User: The target is a type II toxin-antitoxin system RelE/ParE family toxin: MAELNFHPSIYQEVQEAYSWYEQQAAGLGEVFIGELEAACESIRSLPETWPKFGKRTRRFLLTKFPYAVVYTPSTSTCHVVAVELNRFAVASKPGSFPRDQVD

The starting nanobody, numbered sequentially, is: EVQLVESGGGVVQPGGSLRLSCAASGFSFSNYAMSWVRQAPGKGPEWVSYIPFLIDLPRYADSVKGRFTISRDNSKNTLYLQMNSLRPEDTALYYCAKPVTGYGITDFTLSSQGTLVTVSS

Advisor: None of these binders has been made or tested, so all structures and outcomes are predictions.

User: What does changing the binder's F to I at position 29, P to N at 52 and I to L at 105 do?

Advisor: It weakens predicted binding, so the starting design remains the template. Binder P52 rests against target I33, while the other two positions lack steady contacts. The variant cannot be placed reliably, leaving the cause unclear.

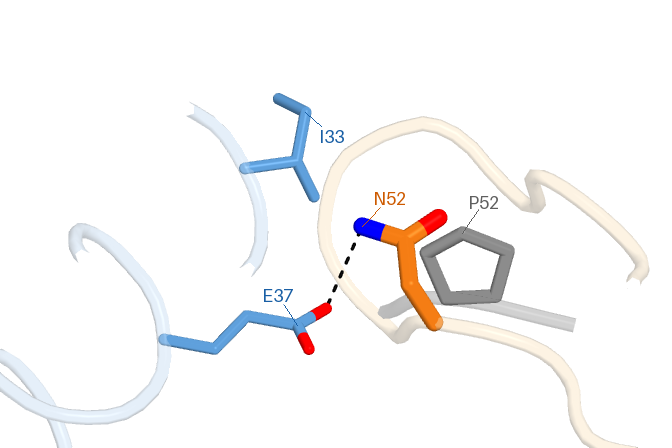
P to N at position 52 near target I33 and E37, with the old side chain gray, the new orange and the target blue. The close-ups each come from a single predicted structure, whose polar contacts are dashed; the text goes by what most predictions agree on, which may be fewer bonds.

User: Is S to T at position 28, with Y to R at 103, predicted to bind better?

Advisor: Yes, predicted better, and it becomes the template. Threonine's extra methyl may help, since T28 settles against target E3, which serine only grazes. Binder Y103 brushes target E30 and V31, whereas R103 has no steady partner here. Neither change can be credited alone.

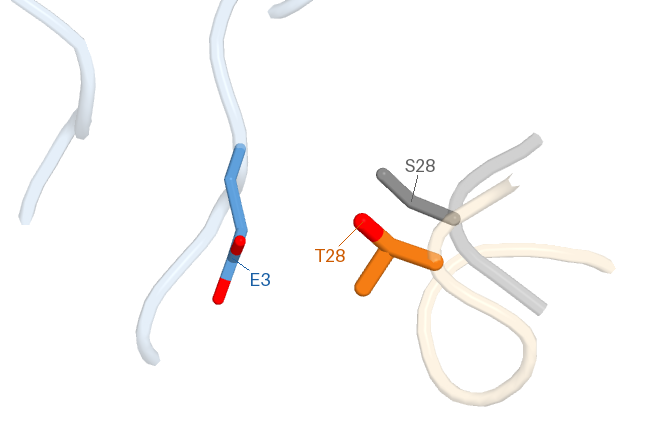
S to T at position 28 beside target E3.

User: Predict the consequence of F to W at position 53 and I to V at 105.

Advisor: Probably far weaker engagement. Binder F53 fits against target F6, E37 and C40, while position 105 makes no steady contact. Tryptophan may be too bulky there, though the variant has no reliable pose to confirm it.

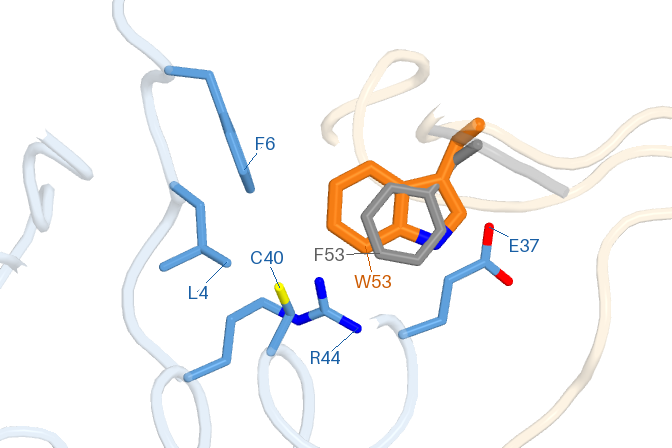
F to W at position 53 among target F6, E37 and C40.

User: What do P to R at position 52 and G to D at 104 do?

Advisor: They strengthen predicted binding, and both enter the template. R52 keeps proline's contact with target I33 and adds salt bridges to target E30 and E37. Positive charge between these acids is the likely benefit, as binder D104 has no steady partner. Elsewhere, binder L54 meets target I33, binder R103 reaches target E35, and binder R59 trades packing against target E30 for a hydrogen bond to target Y18.

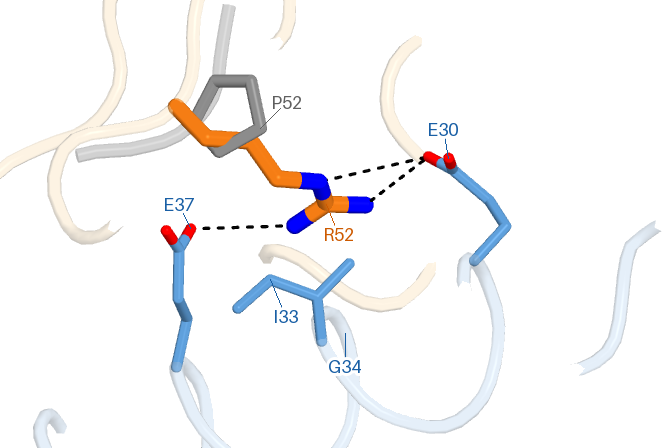
P to R at position 52 near target E30, I33 and E37.

User: Is Y to W at position 32, with Y to R at 50 and R to K at 52, an improvement?

Advisor: No, predicted far worse. Position 32 still contacts target R44, and position 50 has no steady partner either way. K52 keeps the charge but loses both salt bridges, perhaps lacking arginine's reach. The contacts just gained by binder L54, R59 and R103 also disappear.

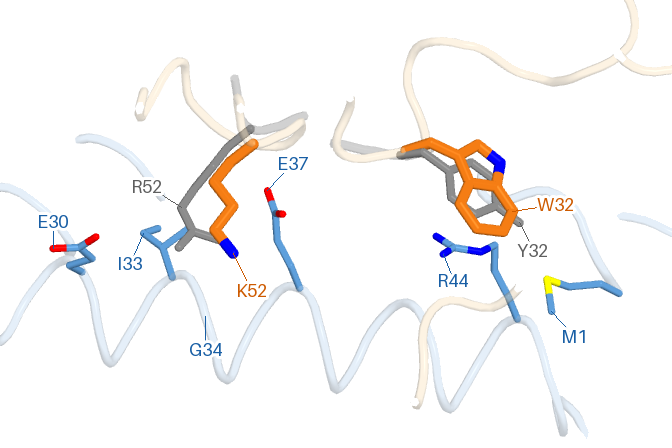
R to K at position 52 and Y to W at 32, with target E30, E37 and R44.

User: How would R to Q at position 52 and R to Y at 103 affect engagement?

Advisor: It is probably much weaker. Q52 still lies against target I33 and E37, and Y103 against target A38, but the template's salt bridges from these positions to target E30, E37 and E35 vanish. Removing two positive charges plausibly suits this acidic helix poorly.

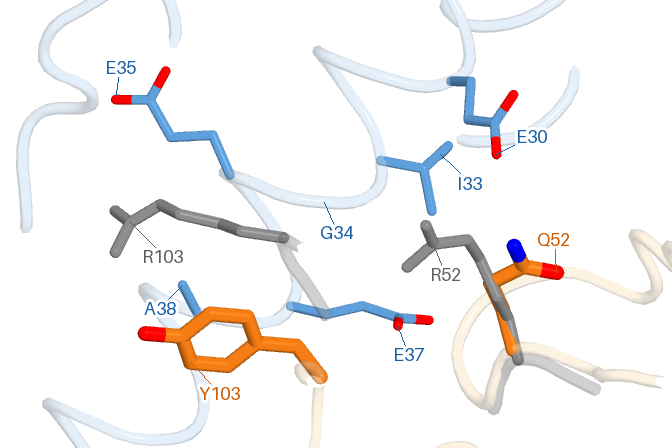
R to Q at position 52 and R to Y at 103, with target E30, E35 and E37.

User: What happens with R to K at position 52 and R to Q at 59?

Advisor: Predicted binding falls sharply. Lysine again forms neither salt bridge. Binder R59 bonds to target Y18 and pairs with target E30, whereas Q59 merely skims the latter. Binder R103 also loses target E35, so the cost may be spread over several charge pairs.

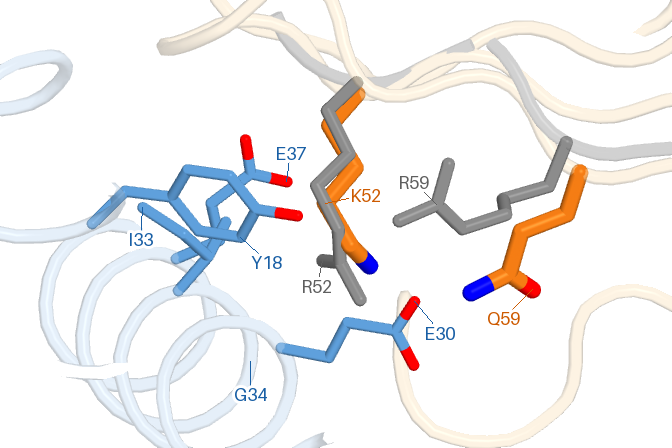
R to K at position 52 and R to Q at 59, with target Y18, E30 and E37.

User: Does V to P at position 100, with T to S at 101 and G to A at 102, make a better binder?

Advisor: Yes, predicted better, and all three join the template. A102 keeps the backbone hydrogen bond to target E41 and adds packing against target E37 and A38. Its methyl may fill a gap, and proline may stiffen the loop, but neither effect is isolated. Position 100 still lacks steady contacts, and 101 only grazes target E41.

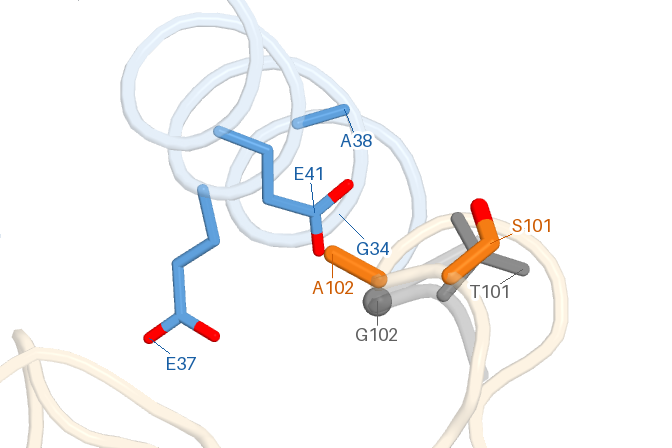
G to A at position 102 and T to S at 101, with target E37, A38 and E41.

User: Predict the effect of Y to M at position 32, L to F at 54 and I to M at 55.

Advisor: Probably far weaker engagement. M32 loses tyrosine's hydrogen bond and most of its packing with target R44, and binder N31 loses its backbone bond there too. The larger F54 reaches target V14 and C40 but stops packing against target E37, while M55 keeps isoleucine's partners. Either the loosened hold on target R44 or crowding at 54 could be responsible.

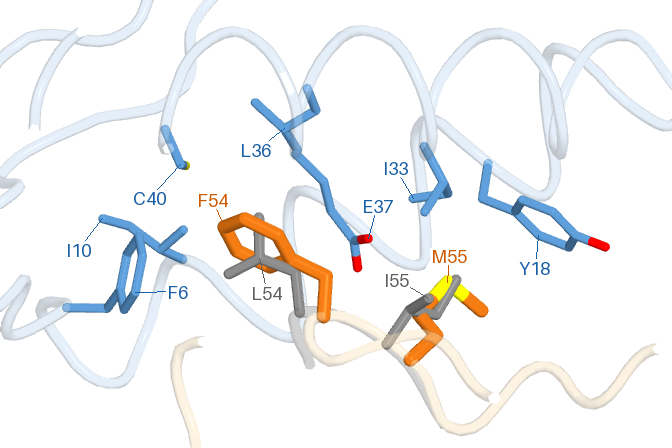
L to F at position 54 and I to M at 55, with target F6, Y18 and L36.

User: What do D to N at position 56 and P to T at 58 do?

Advisor: Nothing notable; predicted binding holds steady and the template stays. Neither position engages the target steadily before or after, although binder L57 picks up target I33.

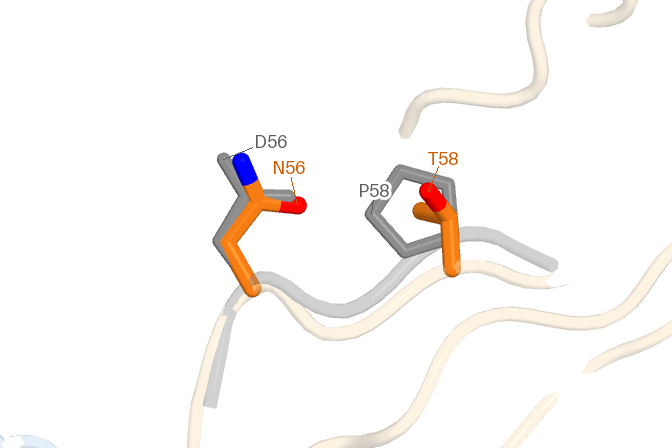
D to N at position 56 and P to T at 58, with no target residue close enough to draw.

User: Is Y to W at position 32, with Y to N at 50 and R to Y at 52, any better?

Advisor: No, predicted comparable, so it is not kept. Y52 gives up the salt bridges but hydrogen-bonds to target E30 and lies along target E30, I33 and E37. Lysine and glutamine both miss E30, suggesting that reaching it matters more than charge alone. N50 loses the bond that the template's Y50 now makes to that residue, and W32 swaps a hydrogen bond to target R44 for contact with target M1.

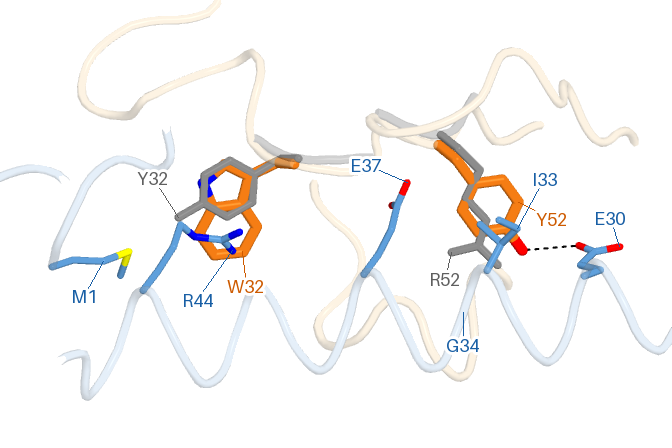
R to Y at position 52 and Y to W at 32, with target M1, E30 and R44.

User: What follows from T to S at position 28, N to R at 31 and Y to I at 50?

Advisor: Probably much weaker engagement. S28 hydrogen-bonds to target E3 instead of packing there. R31 gains target N5 and F6 but stops packing against target R44, and I50 loses the bond to target E30. These mixed shifts do not readily explain so large a drop.

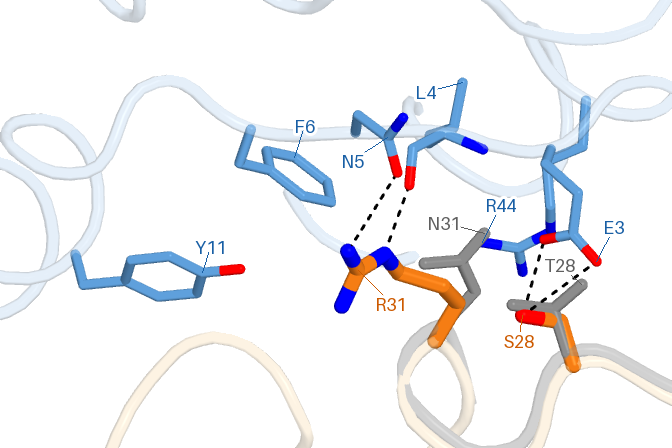
N to R at position 31 and T to S at 28, with target E3, L4, N5 and R44.

User: What do N to Y at position 31 and F to R at 53 do to binding?

Advisor: They are predicted to weaken it greatly. Binder N31 bonds to the backbone of target L4, and binder F53 sits against target F6 and C40. Burying a charge in that largely nonpolar spot could be costly, as could bulk at 31, but the variant's pose is too uncertain to tell.

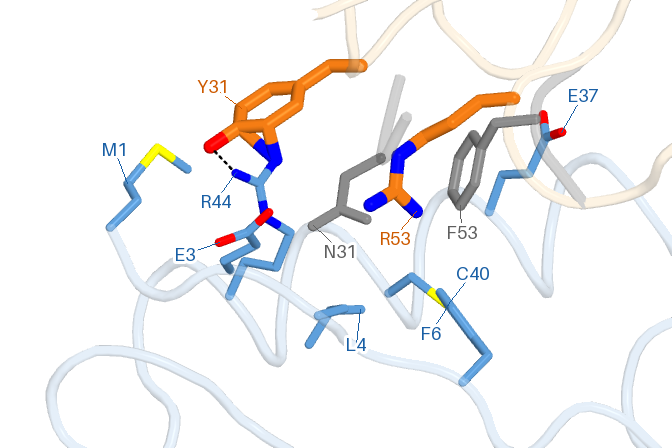
F to R at position 53 and N to Y at 31, with target L4, F6 and C40.

User: Is Y to G at position 50, with L to G at 57 and A to L at 102, the better binder?

Advisor: No, predicted about equal, so the template stands. The glycines give up contacts with target E30 and Y18, and L102 packs against target E41 instead of bonding to it. New hydrogen bonds, from binder T28 and N31 to target R44 and from binder D56 to target Q15, may compensate.

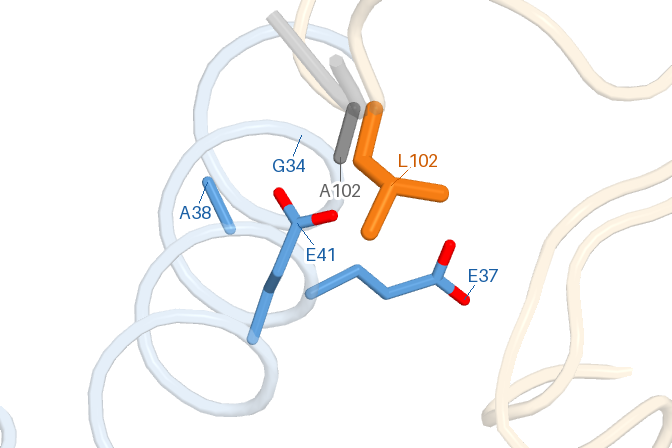
A to L at position 102 beside target E37, A38 and E41.

User: Predict the consequence of P to T at position 58 and I to P at 105.

Advisor: Probably no change in engagement, and neither is kept. Position 58 still has no steady partner, and 105 loses only a glancing touch on target E30.

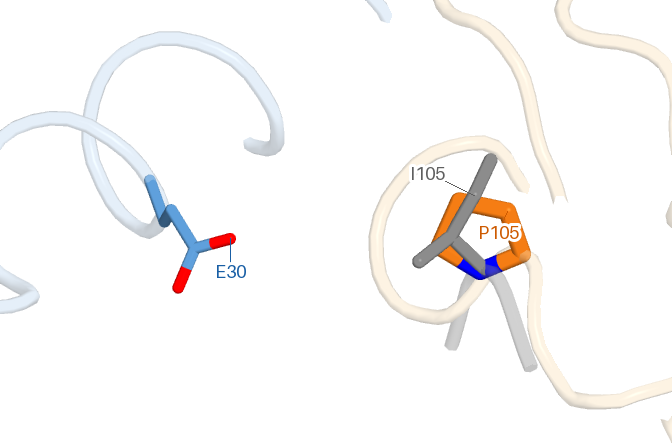
I to P at position 105 near target E30.

User: What do N to Q at position 31 and D to E at 104 do?

Advisor: They weaken predicted binding. Each side chain grows by one carbon. Q31 keeps asparagine's contacts with target L4 and R44 and adds target E3, while 104 still lacks a steady partner. The contacts do not explain the decline.

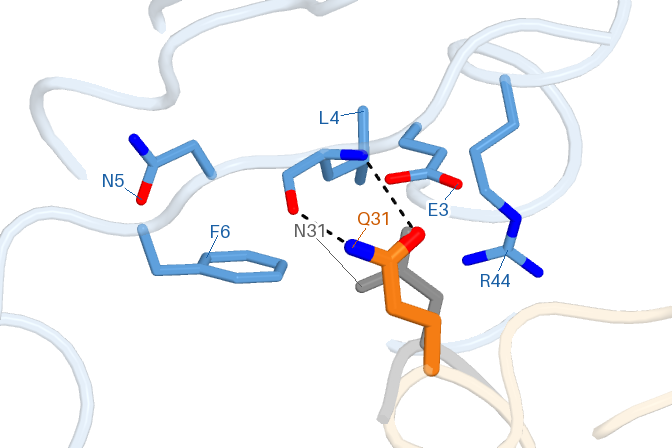
N to Q at position 31 near target E3, L4 and R44.

User: Which design is best overall, and what does this target want?

Advisor: The current template, predicted to bind far better than the start, carries T28, R52, P100, S101, A102, R103 and D104: EVQLVESGGGVVQPGGSLRLSCAASGFTFSNYAMSWVRQAPGKGPEWVSYIRFLIDLPRYADSVKGRFTISRDNSKNTLYLQMNSLRPEDTALYYCAKPPSARDITDFTLSSQGTLVTVSS

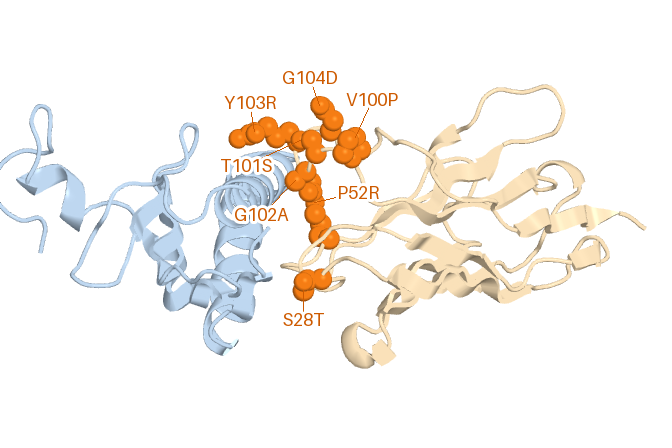
The final complex, with the target pale blue, the binder pale orange and side chains differing from the start as orange spheres.

The predictions favor a hydrophobic core of binder F53, L54 and I55 against target F6, Y11, Y18, I33, L36 and C40. Beside it, they favor arginines at 52, 59 and 103 pairing with target E30, E35 and E37, although tyrosine at 52 is tolerated in one combination. Binder T28, N31 and Y32 hold target E3, L4 and R44, and binder A102 fits against target E37 and A38.

Binder positions 56 to 58 appear more forgiving. Because the changes come in groups, the cautions are inferences: avoid side chains at 52 that miss target E30, larger or charged residues in the core, and longer replacements for binder N31.